Sequence changes in a nanobody designed against an Alteromonas HPt domain-containing protein

The target is an HPt domain-containing protein from Alteromonas, possibly a single domain of it: MSDDVLANAEPSELSAKPEKEPNQRLNALSDEYWQKDDAIERIMGDKALFTRVCDLYSQNAPEKFKLLEKAVEGQDFTQVQVLSLKLKGMSADIGAVQLQKEFEALWELSKVADWVKVKAQLPSIGDDLNTFLELLEVA

Starting nanobody: QVQLVESGGGLVQSGDSLRLSCTASGRLLRFSEVGWYRQAPGKRRELVADIFIGGDTNYADSVKGRFTISRDNTKDTVYLQMNSLKPEDTAVYYCNADDWFRSAEYWGKGTQVTVSS

In silico complex, binder last:
Amino acid sequence: MSDDVLANAEPSELSAKPEKEPNQRLNALSDEYWQKDDAIERIMGDKALFTRVCDLYSQNAPEKFKLLEKAVEGQDFTQVQVLSLKLKGMSADIGAVQLQKEFEALWELSKVADWVKVKAQLPSIGDDLNTFLELLEVA
Amino acid sequence: QVQLVESGGGLVQSGDSLRLSCTASGRLLRFSEVGWYRQAPGKRRELVADIFIGGDTNYADSVKGRFTISRDNTKDTVYLQMNSLKPEDTAVYYCNADDWFRSAEYWGKGTQVTVSS
Repeated sequence: MSDDVLANAEPSELSAKPEKEPNQRLNALSDEYWQKDDAIERIMGDKALFTRVCDLYSQNAPEKFKLLEKAVEGQDFTQVQVLSLKLKGMSADIGAVQLQKEFEALWELSKVADWVKVKAQLPSIGDDLNTFLELLEVA
Repeated sequence: QVQLVESGGGLVQSGDSLRLSCTASGRLLRFSEVGWYRQAPGKRRELVADIFIGGDTNYADSVKGRFTISRDNTKDTVYLQMNSLKPEDTAVYYCNADDWFRSAEYWGKGTQVTVSS
């Protein structure tokens, strides 16, 4: 019960399985990254709406993240607020709980003008976003 | 034609409560992230609170714990409950909707909130 992976099975992360790295990484991330059923329940079980919101996420989140990177580089406080909070809410809408937390933390650091830490977190958030987009693609 | 209409503003005393409403013509707010912004004379417009399609919310630090944003999709309406109002909350409050499906952003004309000492 220490993780709730979408691929199920507590032992799915065991190295005893002869799995390739991409498959093993996706299994290890599924429950930590995607609280799918909780997200569907928040919109009253509307699976059709959920599917459409996931599609819009896949279409829009990468470009918004690129704009966020530019805003951080330019220390554009207003744009960092707009984009980080938008990405936080978009991530929450589809149950991408790790990304939701990461965008919120990024915003909190930007409010205290810790631009060194803000810049340092962007690569790992980008990696997490790309991994999550792969989960959406195979779902 | 989609329009956002704010209502519920007024003149109140410090410590009072108000509830603002943002209503759309059509089904705009069901599929939008919706935010309340405010602008005091001589100041920049600032985010007060927003709510996303799945119910996630954000609040400005200055209103957290006093204001609550909520959504009623059956009425295509978003509310801002403002408790423990202070004179520094005096501003024009604007509703904003970011419609994902149309890739369009909409603003209301605003409603005045004035809080006297």

Every structure and outcome described here is predicted by computation, and none has been measured.

The first variant carries F52→R in CDR2 of the nanobody, where the phenylalanine lies against target K86 and G89. It comes out far behind the starting design in the prediction, and no reliable binding geometry emerges. A helical glycine such as G89 leaves a shallow surface suited to a flat ring, whereas arginine probably covers it poorly and brings positive charge near K86. The starting design remains the incumbent, the best design so far and the basis of the next variant.

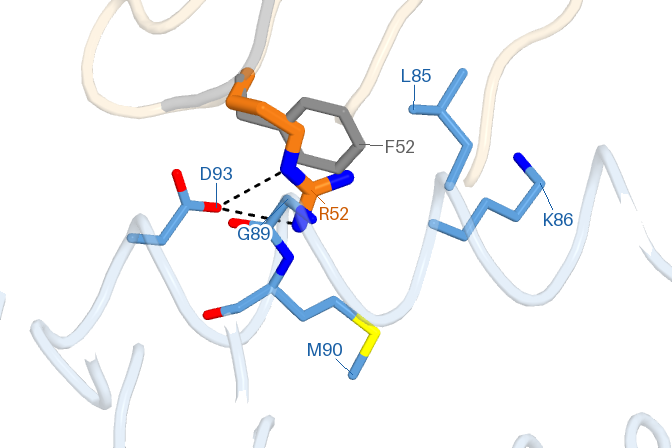
F52→R near target K86, G89 and M90, with the old side chain in gray, the new one in orange and target residues in blue. Dashes in these pictures mark polar contacts in a single prediction; the description keeps to bonds found in a majority of the models.

G55→T alters a CDR2 glycine that only grazes target D93. Computed binding goes down sharply, and the change is dropped. The variant has no dependable pose. Glycine may permit a backbone turn that β-branched threonine resists, which could disturb the neighboring backbone hydrogen bonds from binder I53 and G54 to target D93.

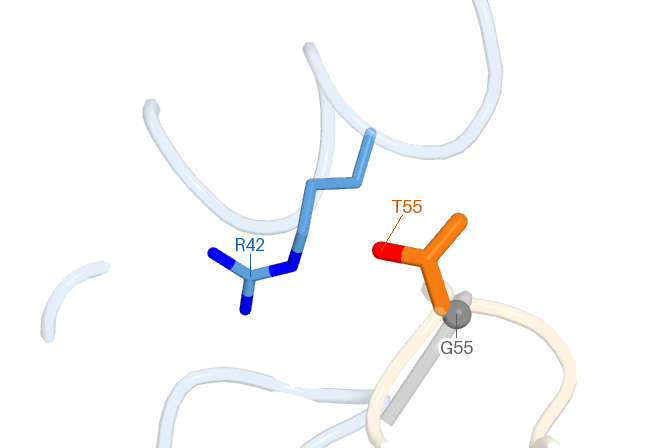
G55→T, shown with target R42.

I53→F + D98→A + F101→I spans two loops. In the incumbent, the backbone of I53 in CDR2 hydrogen-bonds to target D93, while in CDR3, D98 forms a salt bridge with target K86 and F101 rests on target R52 and L56. The combination is predicted to be damaging and is not kept. The nanobody cannot be placed with confidence. Loss of the salt bridge is a plausible cause, but the three effects cannot be separated.

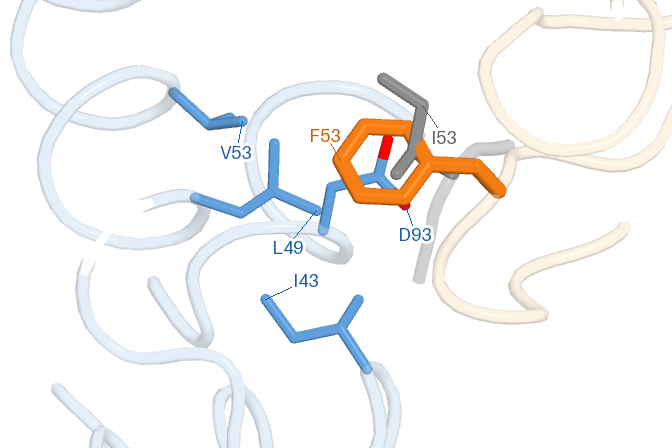
I53→F, shown with target I43, L49, V53 and D93.

F52→L puts an aliphatic side chain in place of the ring that covers target K86 and G89. The modelled interface deteriorates severely, leaving the incumbent in place. With no trustworthy pose for this variant, it appears that hydrophobicity alone is insufficient here and that the ring's breadth and flatness matter.

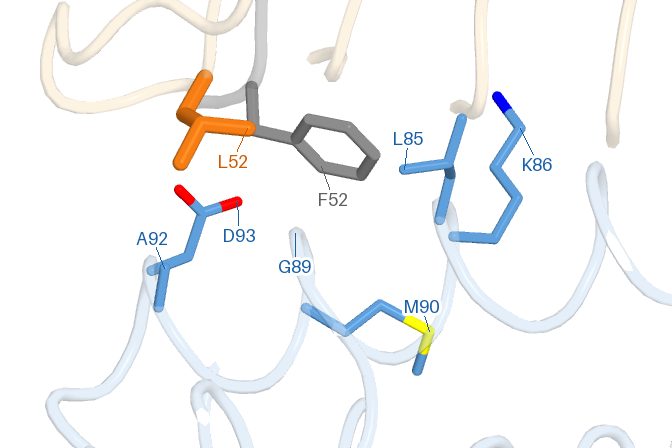
F52→L beside target K86, G89 and M90.

F52→T replaces the same ring over target K86 and G89 with a small polar group. This variant comes out behind in the prediction and is set aside. Threonine touches G89 and hydrogen-bonds to target D93, but the nanobody shifts. Its framework residues Y37, R44 and L47 reach target V82, F77 and Q81, respectively, and binder E33 loses its salt bridge to K86. The added contacts apparently do not make up for the missing ring.

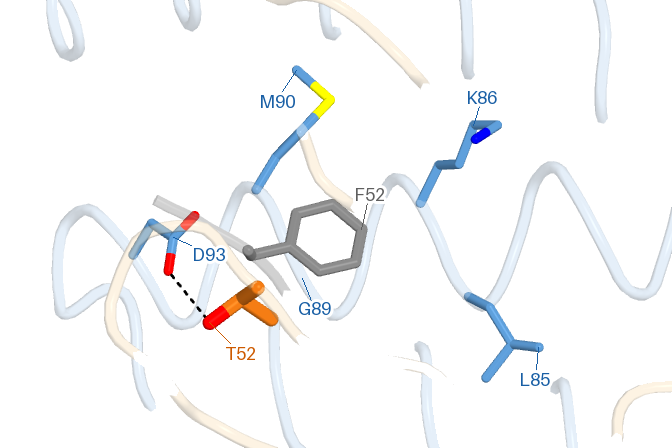
F52→T beside target K86, G89 and D93.

D56→L changes a CDR2 aspartate that pairs with target K88 and touches target A92. The change is predicted to be tolerated, with essentially no gain or loss, and the incumbent stays. Leucine lies against both K88 and A92, suggesting that nonpolar contact can stand in for this salt bridge.

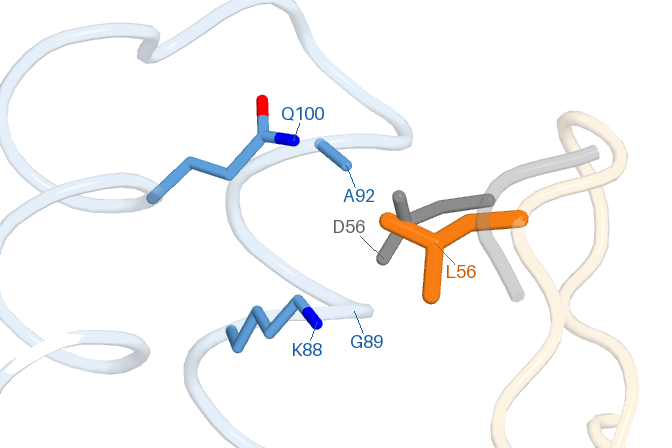
D56→L, shown with target K88 and A92.

F101→L alters the CDR3 ring that rests on target R52 and L56. Computed binding goes down, so phenylalanine is retained. No well-defined pose is available to explain the result, although the shorter, branched leucine may reach these two residues less well.

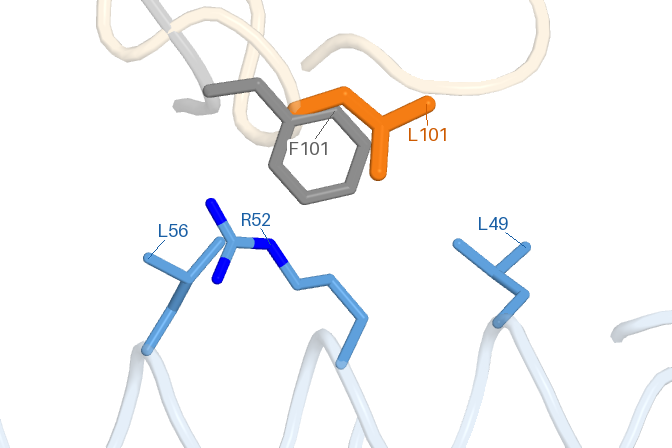
F101→L near target L49, R52 and L56.

E33→S shortens a CDR1 glutamate that lies along target K86 and forms a salt bridge with it. The modelled interface improves, and this variant becomes the incumbent. Serine hydrogen-bonds to K86, and binder D98 gains a salt bridge to target K64. Because D98 already pairs with K86, the glutamate may have been redundant, and a small neutral partner may ease crowding of negative charge.

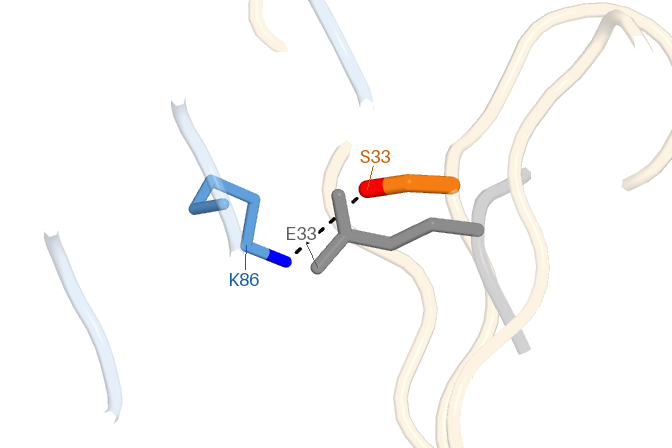
E33→S beside target K86.

S33→I + I53→V + F101→L alters all three CDRs. In the incumbent, S33 hydrogen-bonds to target K86, I53 touches target V53 and bonds through its backbone to target D93, and F101 only brushes target L56. The variant falls behind in the prediction and is discarded. I33 makes only glancing contacts, V53 of the binder keeps the backbone bond but loses the side-chain contact, and L101 meets target R52. Binder F52 gains contact with D93, while the salt bridges from binder R30 to target D46 and from binder D98 to target K64 disappear. Removing a polar partner of K86 may contribute, as may F101→L, which was unfavorable alone.

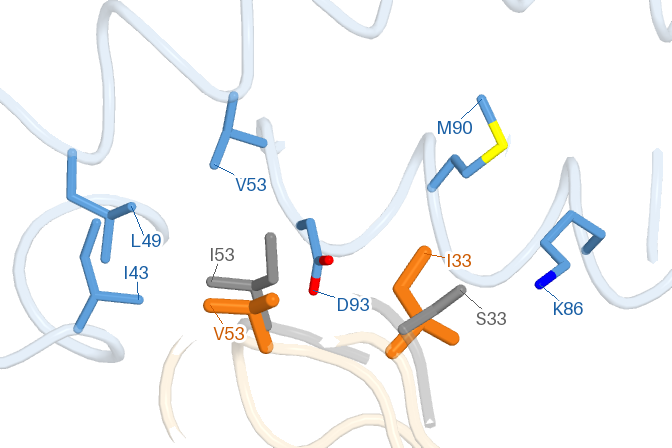
I53→V and S33→I, shown with target V53, K86, M90 and D93.

N58→W enlarges a CDR2 asparagine that touches target L85 and hydrogen-bonds to both the L85 backbone and target K88. It is predicted to be damaging, and asparagine stays. Tryptophan contacts target L85 and W107 but makes neither hydrogen bond. Elsewhere, binder F31 reaches target L56 and binder D50 pairs with target K86, but binder D56 separates from target K88 and A92, and binder R30 from target D46. The bulky ring probably displaces a well-fitted polar arrangement.

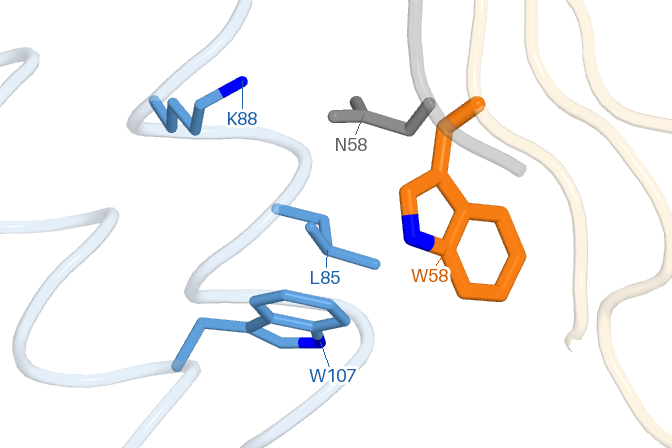
N58→W among target L85, K88 and W107.

D56→P removes the aspartate that bridges to target K88 and touches target A92. Computed binding goes up, and the change joins E33→S in the incumbent. Proline sits against target A92 and D93. Binder F31 gains contact with target L56 and binder W100 with D93, although binder R30 loses its salt bridge to target D46. Since leucine made no difference here, the benefit may come from proline's compact shape and its restraint of the loop, more than from removing the charge.

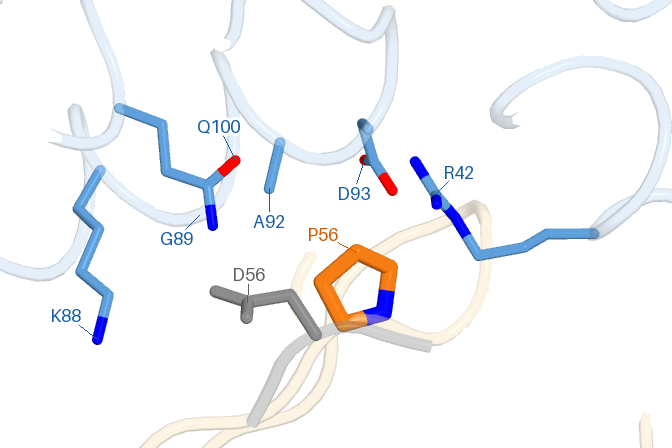
D56→P near target K88, A92 and D93.

F52→K + G54→D + W100→F is made on this incumbent. F52 covers target K86, G89 and M90, and the G54 backbone bonds to target D93. W100 in CDR3 lies among target V53, L56, Y57, M90 and D93, with a backbone hydrogen bond to target N60. The set is predicted to be severely damaging and is rejected. No convincing pose remains. Each change is suspect, though none is isolated: lysine would approach the positive K86, aspartate would approach the negative D93, and phenylalanine would fill less space than tryptophan.

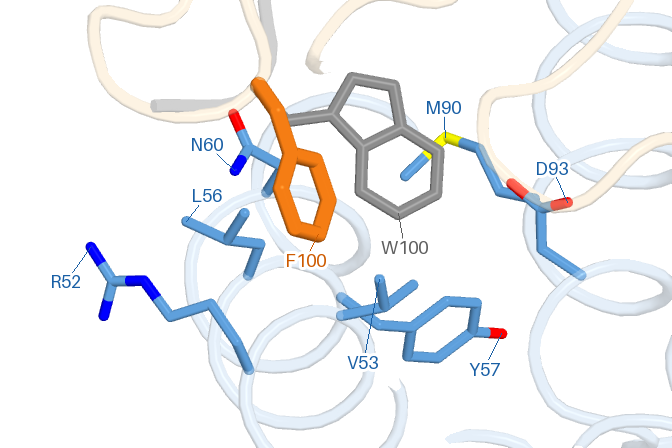
W100→F, with the variant laid onto the earlier design's pose, among target V53, L56, Y57, M90 and D93.

R30→S changes a CDR1 arginine that has no persistent target contact in the incumbent. The variant comes out far behind in the prediction, so arginine is kept. Serine also makes no lasting contact, while binder F31 loses target L56 and binder W100 loses target D93. Direct contacts do not explain so large an effect; arginine may help to position the loop.

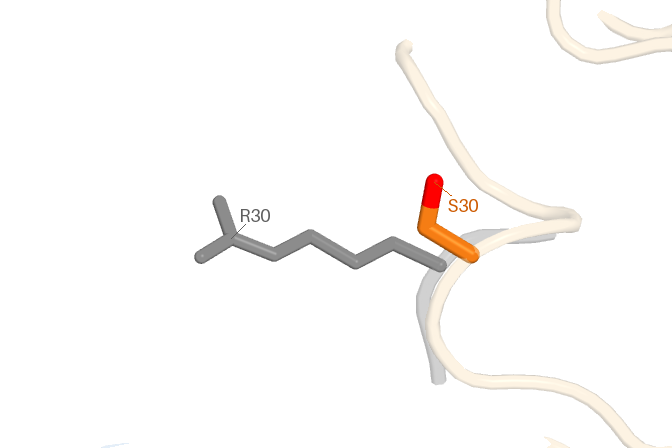
R30→S, with no target residue close enough to be drawn.

I53→R changes a CDR2 residue whose backbone hydrogen-bonds to target D93. Computed binding goes down steeply, and the incumbent stands. Arginine forms a salt bridge with D93 and touches target I43, but the pose moves. Although binder F101 settles on target L56, binder F31 loses target L49, R52 and L56. The new charge pair seems to come at the cost of more valuable aromatic packing.

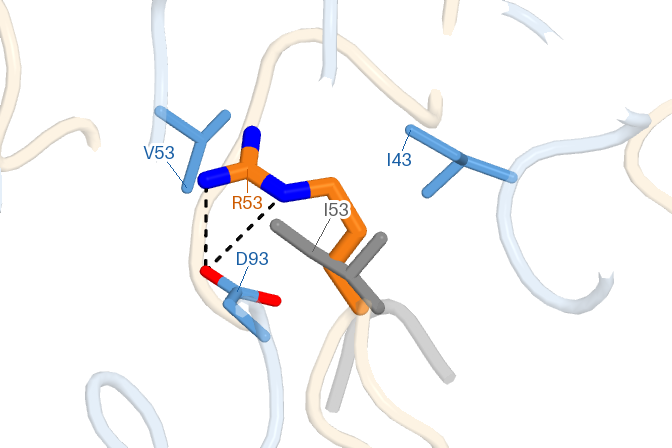
I53→R, with the old binder laid onto the new pose, near target I43, V53 and D93.

F31→P replaces the CDR1 ring that spans target L49, R52 and L56. The modelled interface deteriorates, and the change is not carried forward. Proline has no sustained target contact, and binder W100 loses target D93. Binder S33 gains a hydrogen bond to target K86 and binder F101 gains contact with L56, but these probably cannot replace the ring's coverage of the helix.

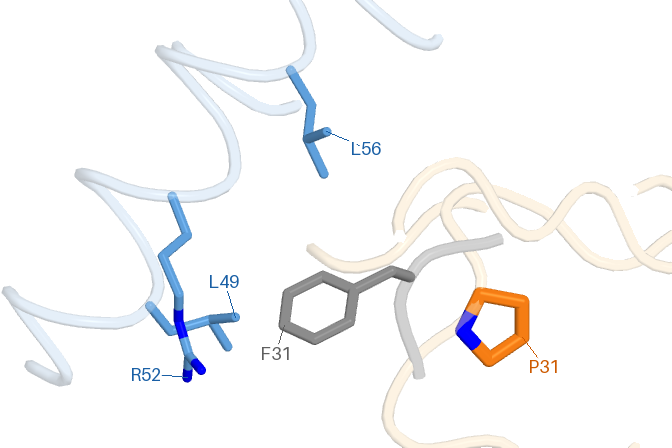
F31→P beside target L49, R52 and L56.

F101→R changes the CDR3 phenylalanine that now only skims target L56. The variant comes out ahead in the prediction and becomes the incumbent. Arginine lies against L56, although its charge is close to that of target R52. The contacts explain this only partly. A long, flexible side chain with a polar tip may suit the site better than phenylalanine or leucine, touching L56 while leaving its charge in water.

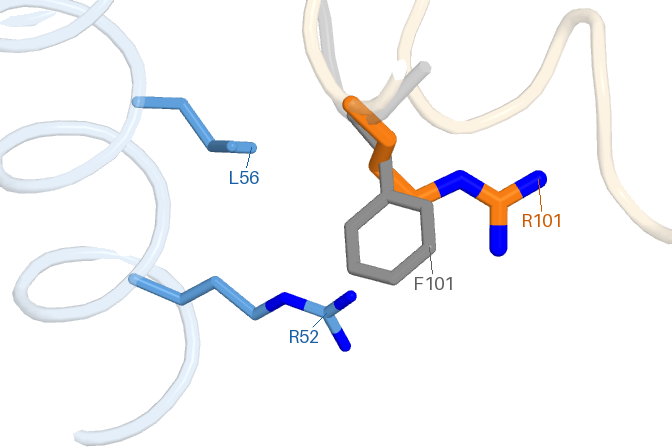
F101→R beside target R52 and L56.

D98→Y replaces the CDR3 aspartate that forms salt bridges with target K64 and K86. The modelled interface deteriorates greatly, and aspartate is retained. Tyrosine leans on K64, but both bridges are gone. Binder W100 moves against target N60 and K64, losing target V53 and Y57 and its backbone bond to N60, while binder L47 gains target L85. The carboxylate probably both balances the lysines and holds CDR3 so that W100 stays seated.

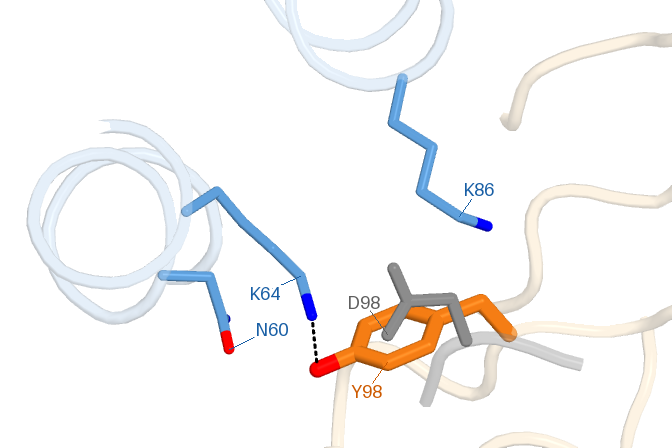
D98→Y near target N60, K64 and K86.

S32→F + R101→E + A104→V changes the arginine that touches target L56 near target R52, along with a CDR1 serine and a CDR3 alanine that have no stable target contact. The combination is predicted to be advantageous and becomes the incumbent. E101 keeps the L56 contact and forms a salt bridge with R52, while F32 and V104 still do not engage the target. Binder F31 gains target V53, binder L47 meets target L85, and binder N58 hydrogen-bonds to the L85 backbone. Turning repulsion into attraction at R52 is a plausible explanation, but indirect effects of the other two changes cannot be excluded.

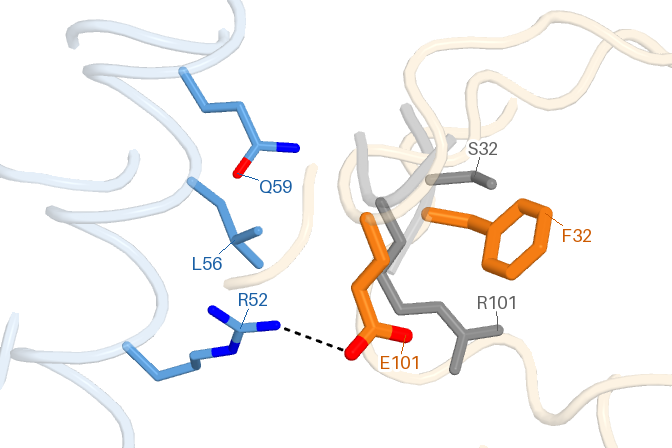
R101→E and S32→F, shown with target R52, L56 and Q59.

This incumbent is the best design overall. It differs from the start by S32→F + E33→S + D56→P + F101→E + A104→V and comes out far ahead of it in the prediction, with a confidently modelled interface.

Final nanobody: QVQLVESGGGLVQSGDSLRLSCTASGRLLRFFSVGWYRQAPGKRRELVADIFIGGPTNYADSVKGRFTISRDNTKDTVYLQMNSLKPEDTAVYYCNADDWERSVEYWGKGTQVTVSS

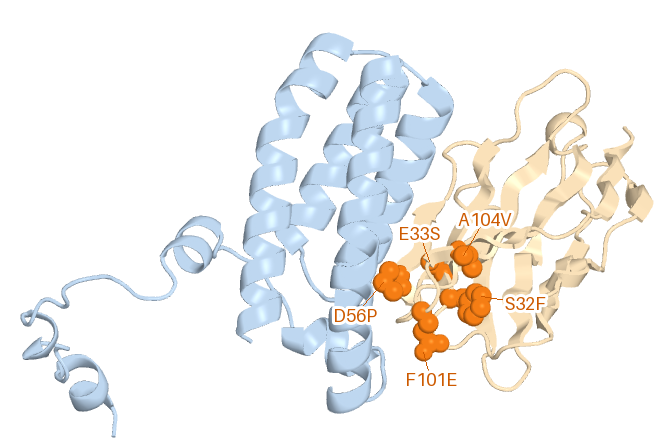
The whole final complex, with the target in pale blue, the binder in pale orange and the side chains that differ from the start as orange spheres.

Against this target, the predictions favor a binder that lays aromatic side chains on the helices: F31 across target L49, R52, V53 and L56, F52 over target K86, G89 and M90, and W100 among target V53, L56, Y57 and M90. The case for W100 rests mainly on its contacts, since it is never changed alone. Around this core, they favor aspartate at binder position 98 for target K64 and K86, a small polar residue at 33, and asparagine at 58 for target L85 and K88. CDR2 fares best with glycine at 55, proline at 56, and the backbone of I53 and G54 bonded to target D93. Binder position 101 suits a long side chain with a charged tip that reaches target L56; glutamate also pairs with target R52, though it is tested only in combination.

The predictions argue against nonaromatic residues at binder positions 31 and 52, bulky rings at 58 and 98, arginine at 53 and leucine at 101. They also favor keeping binder R30 despite its sparse contacts, and avoiding new contacts that pull the aromatic core out of place.